# Mutating a minibinder against RlpA

The target is the endolytic peptidoglycan transglycosylase RlpA from Alphaproteobacteria.

Target sequence: MVSTAQAQSGKASWYASGHRTASGERFNPNGLTAAHRSLPFGTRVRVTNESNGRSVVVRINDRGPFAHGRIIDLARGAGRAIGMNGVARVAVAVVD

Starting binder sequence: SRYRRRLLQAVRRLSPANKQAIRNAARQAGVDGVDDWSDEDLFDALNYFADHGGSQYSSNYSPSMRRAIRDFRRFRDALDQ

Co-folded model of the target and the binder:
Amino acid sequence: MVSTAQAQSGKASWYASGHRTASGERFNPNGLTAAHRSLPFGTRVRVTNESNGRSVVVRINDRGPFAHGRIIDLARGAGRAIGMNGVARVAVAVVD
Amino acid sequence: SRYRRRLLQAVRRLSPANKQAIRNAARQAGVDGVDDWSDEDLFDALNYFADHGGSQYSSNYSPSMRRAIRDFRRFRDALDQ
């Protein structure tokens, strides 16, 4: 279970393709949404890009990533908001 | 959602071999704990691999995994009519 009191750090990537998210919602690549392995759908998290200090709040509506060392995948709009050029190291903290 | 619920029912009916193929694909991608997955975990992984994880990594998928993805996409598309 992910602790709501502590940030998780790890790699993030972003994605712009897909049909429906794991929650059943149509995927919007320009949305402020993300995929996470275990956080409940609807959870809001602050994702901070550790290389530049920029952050964005996203809503979890998808599952994944399923790859070693990656803790969150952002929809393209969220990745752009924190200046990601590719894979980035991020801190993820639950808000609200 | 109705979408998630109906697709989960289809995943529950997958053969043991097809379920194992999904776990193997995730293990090859570096995911731990795949042998403890529920059918809901299997759905989440299959949905991921059918969309943004599939085409870039598909060269190593078993025939069973490729079939599982194809059948999942076909059922998904039928639900979106």

All structures and outcomes described here are computed predictions, plausible but unconfirmed by measurement.

## p.Ser1Tyr and p.Asp77Thr

What happens when the starting binder, the first parent, receives p.Ser1Tyr and p.Asp77Thr?

The pair is predicted to destabilize the complex greatly, and the parent stays. The binder's Ser1 hydrogen-bonds to the backbone of target Ser23, while its Asp77 only grazes target His19. The variant cannot be placed reliably, so its contacts are unknown. Tyrosine may hold its hydroxyl too far out to replace serine's, but neither mutation is tested alone.

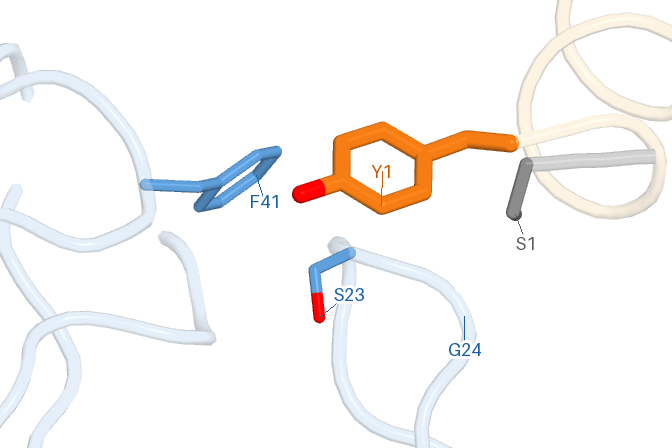
The p.Ser1Tyr site, with the old side chain in gray, the new one in orange, and target Ser23, Gly24 and Phe41 in blue. Only one of the repeated predictions is pictured each time, with dashes for its possible hydrogen bonds; some don't hold up in repeat predictions, and the text doesn't count them.

## p.Tyr3Gln

How does p.Tyr3Gln, in the binder's first helix, affect the complex?

It is predicted to be highly damaging and is dropped. The parent's Tyr3 lies against target Arg20 and Gly24, whereas glutamine leaves the binder without a convincing docked position. A flat ring probably covers the arginine's long side chain and the exposed glycine backbone in a way that a flexible amide cannot.

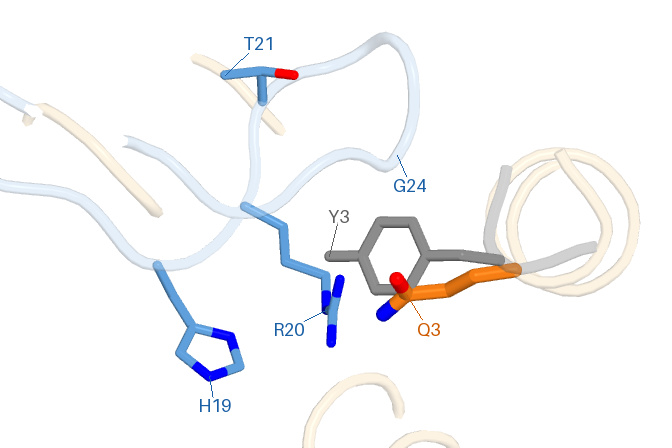
The binder's p.Tyr3Gln beside target His19, Arg20, Thr21 and Gly24.

## p.Arg4Ala, p.Ala29His and p.Asp77Pro

What comes of combining p.Arg4Ala, p.Ala29His and p.Asp77Pro?

The variant scores far below the parent, and its placement is uncertain. In the parent, Arg4 hydrogen-bonds to the backbone of target Ala22 and rests on target Phe41, while Ala29 forms a backbone-to-backbone hydrogen bond with target His68. Alanine lacks arginine's reach, and proline may distort the binder's fourth helix, though the effects cannot be separated.

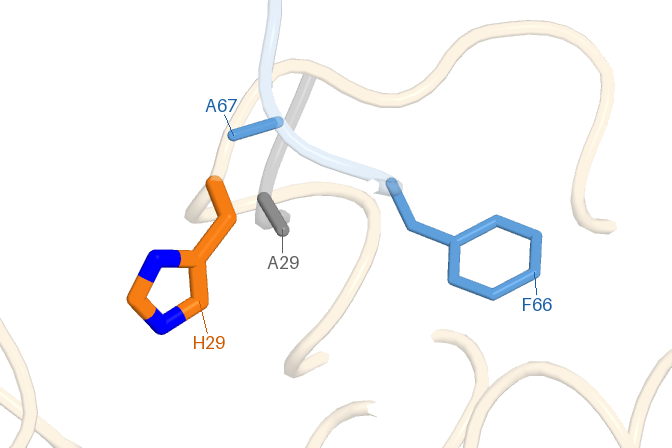
The p.Ala29His site with target Phe66 and Ala67.

## p.Arg4Gln, p.Gly30Glu and p.Asp44Glu

How does the binder fare with p.Arg4Gln, p.Gly30Glu and p.Asp44Glu?

It is predicted to bind much more weakly. Binder Gln4 keeps the bond to target Ala22 but packs against Ser23 in place of Phe41. Binder Glu44 retains the salt bridge to target Arg63 yet leaves Phe66. The new Glu30 touches target His68, and the binder's Ser1 loses its hydrogen bond. Preserving polar partners may be insufficient when the packing around them changes.

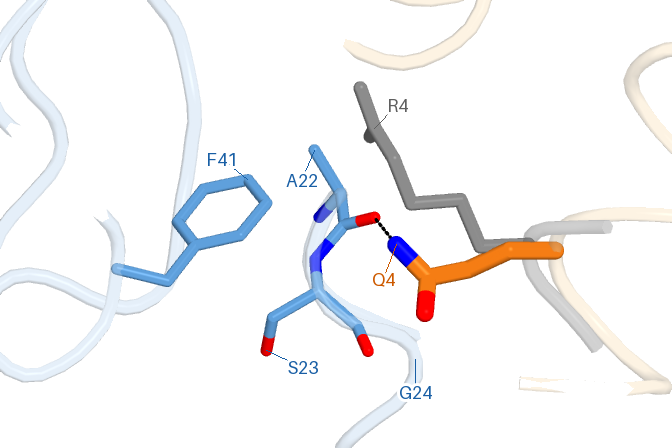
A view of p.Arg4Gln with target Ala22, Ser23, Gly24 and Phe41.

## p.Ala29His, p.Gly30Val and p.Tyr48Phe

What is the effect of p.Ala29His, p.Gly30Val and p.Tyr48Phe together?

They bring a large predicted loss. Binder Phe48 still lies on target Pro65 and Phe66, but lacks the hydroxyl that bonds to target Arg70. The binder's His29 loses the backbone bond to target His68, its Val30 merely brushes Phe66, and its Phe49 comes away from that ring. Either missing hydrogen bond could contribute.

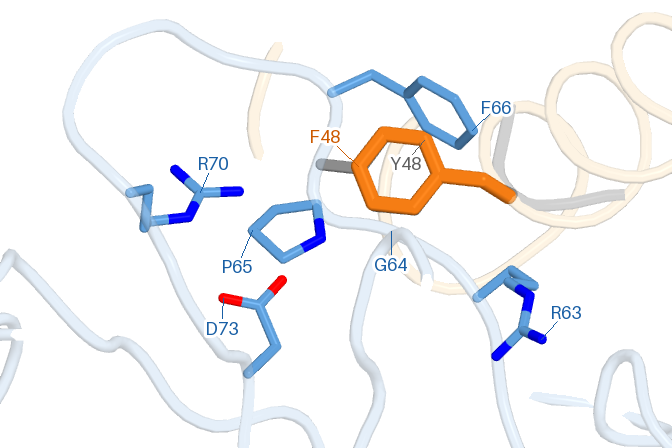
The p.Tyr48Phe site among target residues including Pro65, Phe66 and Arg70.

## p.Arg4Gln, p.Asp44Leu and p.His52Met

Where do p.Arg4Gln, p.Asp44Leu and p.His52Met leave the design?

It scores far below the parent, with no dependable arrangement on the target. Leucine cannot reproduce binder Asp44's salt bridge with target Arg63, and methionine cannot donate binder His52's hydrogen bond to target Asp73. Facing these charged groups with nonpolar side chains is a plausible cost, alongside the removal of binder Arg4.

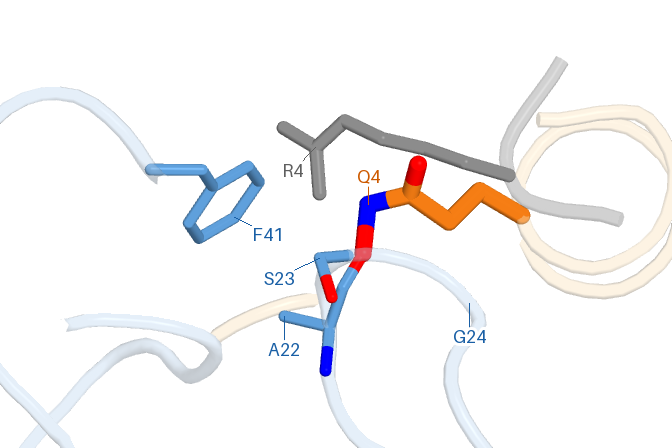
Target Ala22, Ser23, Gly24 and Phe41 around the binder's p.Arg4Gln.

## p.Asn47His

What does p.Asn47His do in the binder's third helix?

It is predicted to stabilize the complex, and this variant becomes the parent. Asn47 only skims target Arg20, Thr21, Ala22 and Asp62. His47 hydrogen-bonds to the Arg20 backbone and settles against Thr21 and Ala22. The imidazole ring seems to suit this target loop because it offers both a packing surface and a polar nitrogen.

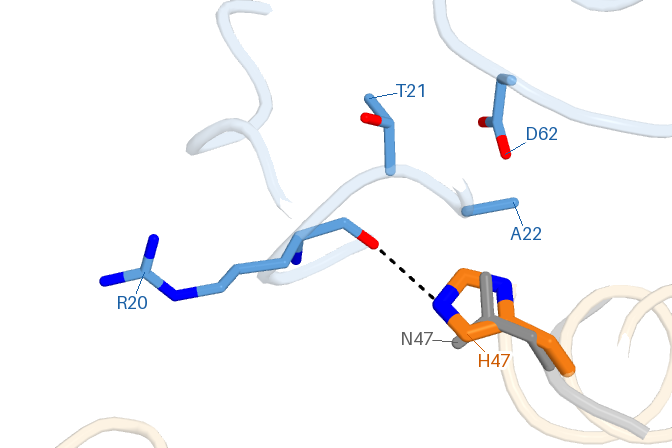
The binder's p.Asn47His with target Arg20, Thr21, Ala22 and Asp62.

## p.Tyr3Leu, p.Gly30Leu and p.Asp80Ser

How does this parent respond to p.Tyr3Leu, p.Gly30Leu and p.Asp80Ser?

The combination is predicted to be severely damaging, and no trustworthy complex emerges. It removes both the ring of binder Tyr3, which lies on target Arg20, and the charge of binder Asp80, which pairs with that same arginine. A loosened hold on Arg20 is one possible cause; losing glycine's flexibility in the binder loop is another.

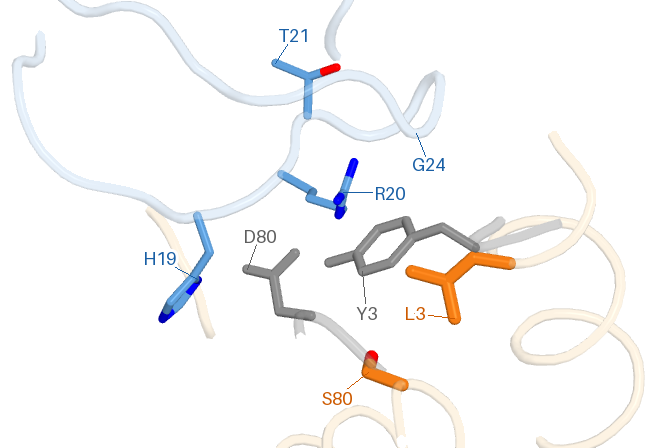
The p.Tyr3Leu and p.Asp80Ser sites with target His19, Arg20, Thr21 and Gly24.

## p.Tyr48His and p.Asp80Gln

What follows from p.Tyr48His with p.Asp80Gln?

Much weaker binding is predicted. Binder Tyr48 spans target Gly64, Pro65 and Phe66 and bonds to Arg70, whereas the smaller histidine keeps only Phe66. The binder's neutral Gln80 gives up the salt bridge to target Arg20, and its Asp44 slips off Phe66. Reduced reach and lost charge may both matter.

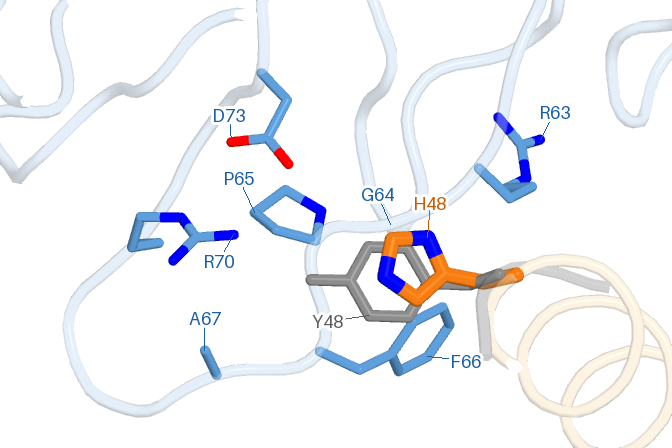
A close-up of p.Tyr48His, including target Gly64, Pro65, Phe66 and Arg70.

## p.Tyr3Trp and p.His52Arg

How do p.Tyr3Trp and p.His52Arg change the interface?

They are predicted to be advantageous, and both join His47 in the parent. Binder Trp3 covers target Arg20 and Gly24, as tyrosine does. Binder Arg52 keeps histidine's contact with target Tyr15, adding salt bridges to Asp62 and Asp73 and a hydrogen bond to the Arg63 backbone. A long, positive side chain appears well matched to this acidic patch, although the larger ring at position 3 may share the credit.

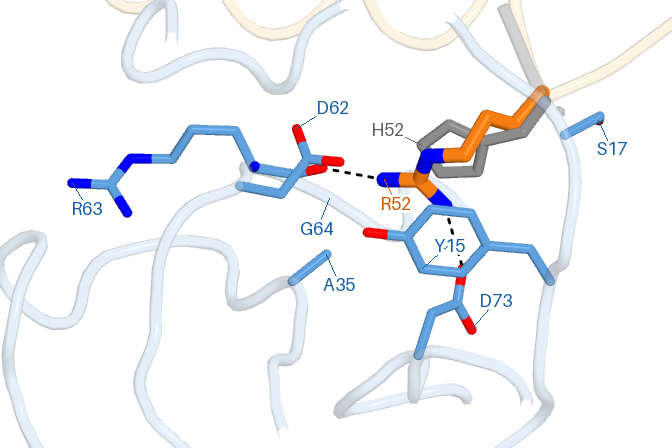
The p.His52Arg site, including target Tyr15, Asp62, Arg63 and Asp73.

## p.Ala29Val and p.Arg52Pro

What happens on introducing p.Ala29Val and p.Arg52Pro?

The predicted loss is large. Binder Pro52 touches target Ser17 but makes none of arginine's salt bridges, and proline may also bend the third helix. Binder Val29 has no lasting contact in place of the bond to target His68. The binder's Asp44 and Phe49 both leave target Phe66, suggesting that the disturbance spreads.

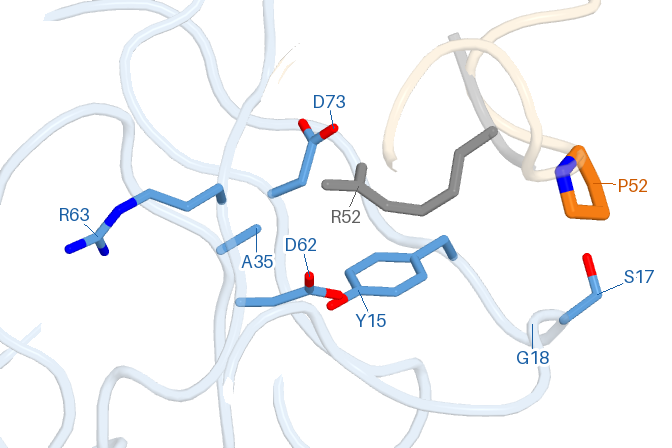
A view of p.Arg52Pro, including target Tyr15, Ser17, Asp62 and Asp73.

## p.Ala29Leu and p.Phe43Trp

How does a binder carrying p.Ala29Leu and p.Phe43Trp compare with the parent?

It scores far below it. Binder Trp43 makes fuller contact with target Ala22 than phenylalanine does, but Leu29 loses the backbone bond to target His68. Binder Arg4 also ends up near target Arg63, where like charges may repel. These changes appear to outweigh any benefit from the added packing.

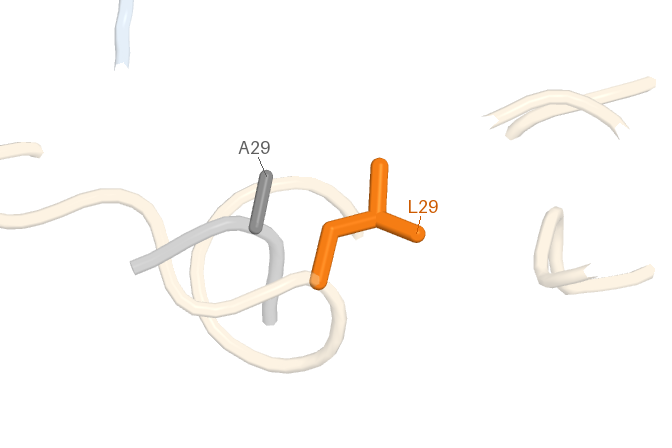
The p.Ala29Leu site, with the parent overlaid on the variant's pose and no target residue near enough to draw.

## p.Asp44Asn and p.Tyr48Glu

What do p.Asp44Asn and p.Tyr48Glu do to the complex?

They are predicted to destabilize it sharply. Binder Asn44 still touches target Arg63 and Phe66, but has no charge for a salt bridge. Binder Glu48 stays on target Pro65 and Phe66 and trades the Arg70 hydrogen bond for one to the Phe66 backbone, while sitting close to the negative Asp73. With the packing partners retained, poorer charge matching is a likely explanation.

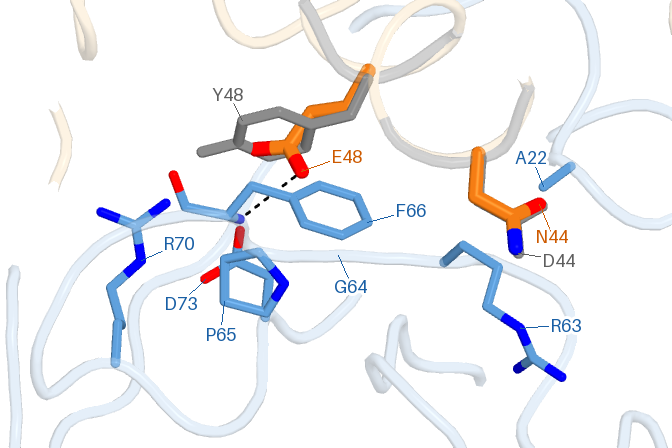
The p.Tyr48Glu and p.Asp44Asn sites, including target Arg63, Phe66, Arg70 and Asp73.

## p.Arg4Glu and p.Arg52Asn

What results from p.Arg4Glu together with p.Arg52Asn?

This trial gives a steep predicted loss, and the binder's position is unresolved. Asparagine is short and neutral, so it cannot replace Arg52's salt bridges to target Asp62 and Asp73. Glutamate reverses the charge of the binder residue that meets target Ala22 and Phe41. Either change could be responsible.

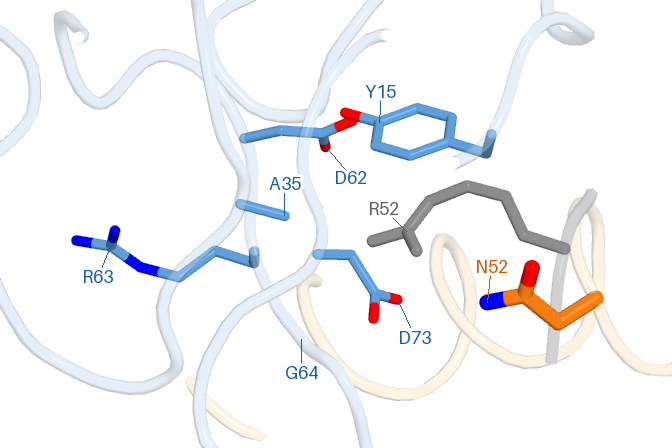
The p.Arg52Asn site, with the variant overlaid on the parent's pose near target Tyr15, Asp62 and Asp73.

## p.Tyr57Phe

What is the effect of p.Tyr57Phe?

It is predicted to be tolerated, scoring about level with the parent, which is retained. Neither ring at binder position 57 keeps a steady hold on the target, so the hydroxyl seems dispensable. Binder Arg52 loses its salt bridge to target Asp62 in this model, without an evident cost.

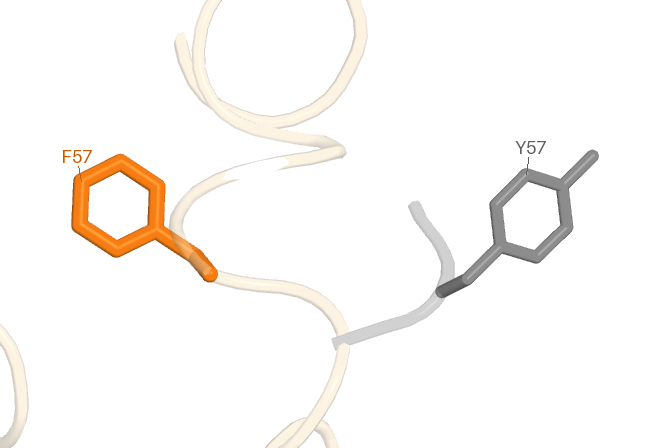
The p.Tyr57Phe site, with the parent superposed on the variant's pose and no target residue within drawing range.

## p.Gln28Ala

How does the design respond to p.Gln28Ala?

The predicted effect is about neutral, and the mutation is not carried forward. Neither glutamine nor alanine at this position in the binder's second helix engages the target persistently, which probably explains why shortening the side chain matters little.

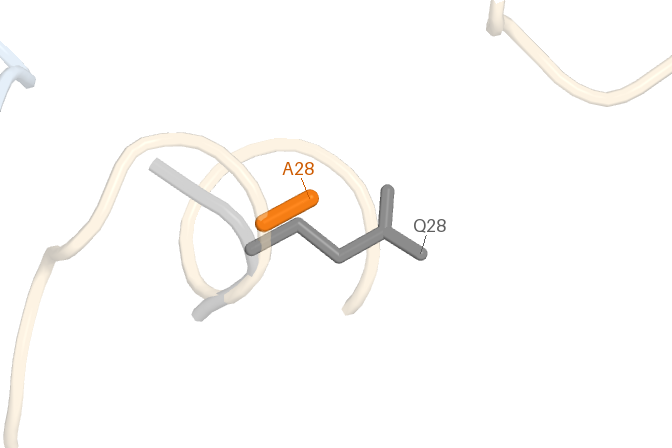
The binder's p.Gln28Ala, with no target residue close enough to show.

## p.Arg4Leu, p.Tyr48Leu and p.Arg52His

Where does the binder stand with p.Arg4Leu, p.Tyr48Leu and p.Arg52His?

It is predicted to bind far more weakly, and it finds no reliable pose. Leucine side chains cannot supply the hydrogen bonds that the parent makes to target Ala22 and Arg70. Histidine, shorter and mostly uncharged, is probably a poorer partner than arginine for the target's aspartates. The share of each mutation is unknown.

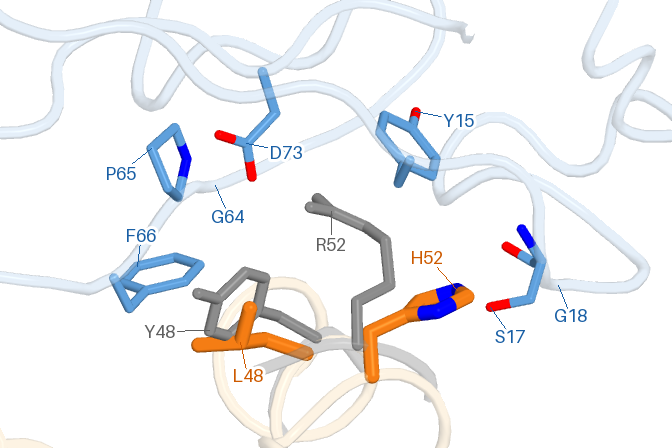
The p.Arg52His and p.Tyr48Leu sites, with the variant overlaid on the parent's pose near target Tyr15, Pro65, Phe66 and Asp73.

## p.Gln56Glu, p.Tyr57Phe and p.Phe75Arg

What comes of p.Gln56Glu, p.Tyr57Phe and p.Phe75Arg?

The variant is predicted to bind more tightly and becomes the parent. None of the replaced residues has a stable target contact. Now binder Glu56 forms a salt bridge with target Arg70 and binder Phe57 rests on target Ala67, while the binder's Arg75 remains unengaged. Since p.Tyr57Phe alone is about neutral, the new charge pair is an appealing explanation, but the mutations may act together.

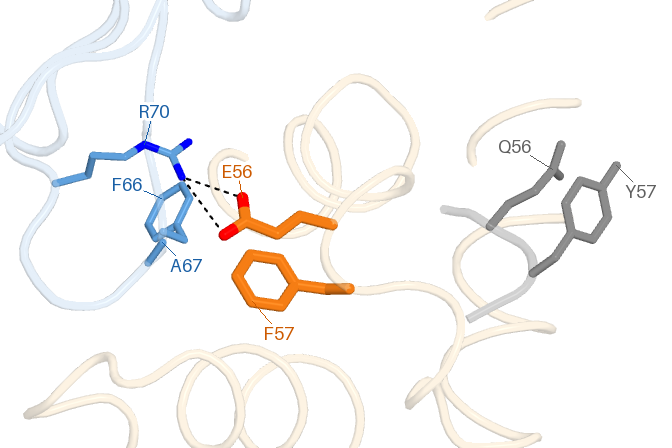
The p.Tyr57Phe and p.Gln56Glu sites with target Phe66, Ala67 and Arg70, the earlier binder overlaid on the variant's pose.

## p.Ala29Val, p.Phe49Leu and p.Asp51Ala

How do p.Ala29Val, p.Phe49Leu and p.Asp51Ala affect the design?

They are predicted to be very damaging, so the parent stands. Binder Val29 loses the backbone bond to target His68, and Leu49 does not maintain phenylalanine's contact with target Phe66. Binder position 51 makes only glancing contact either way. The binder's Asp44 and Phe57 also part from target Phe66 and Ala67, respectively, suggesting a looser fit around that whole loop.

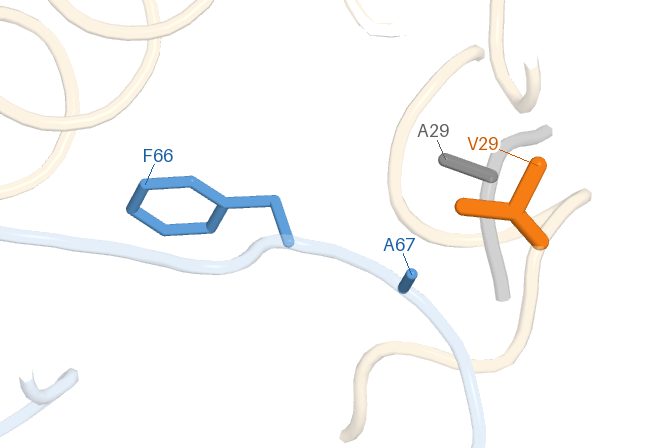
The binder's p.Ala29Val with target Phe66 and Ala67.

## The resulting binder

The best design carries p.Tyr3Trp, p.Asn47His, p.His52Arg, p.Gln56Glu, p.Tyr57Phe and p.Phe75Arg. It scores far above the starting binder, and its interface is predicted with confidence.

Final binder sequence: SRWRRRLLQAVRRLSPANKQAIRNAARQAGVDGVDDWSDEDLFDALHYFADRGGSEFSSNYSPSMRRAIRDFRRRRDALDQ

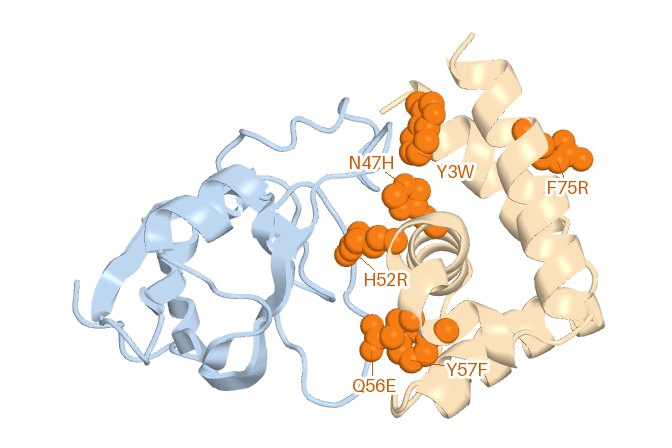
The whole final complex, with the target in pale blue, the binder in pale orange and side chains that differ from the start as orange spheres.

## What does this target want from a binder?

The predictions favor a third helix that complements the target's charges: aspartate at binder position 44 for target Arg63, arginine at 52 for Asp62 and Asp73, and glutamate at 56 for Arg70. They also favor histidine at 47 against the target loop from Arg20 to Ala22, and tyrosine at 48 to combine packing with a hydrogen bond to Arg70. Target Phe66 sits in a largely hydrophobic cradle formed by binder Val31, Trp37, Ala45, Tyr48 and Phe49.

Elsewhere, the favored designs keep an aromatic ring at binder position 3 and aspartate at 80 beside target Arg20. Their Ser1, Arg4 and small Ala29 all hydrogen-bond to the target backbone.

The predictions disfavor glutamine at binder position 3, bulkier residues at 29, proline within helices, an acid at 48 near target Asp73, and removal of the charges at 4, 44, 52 or 80. Only the first of these warnings rests on a single mutation; the others are inferred from combinations.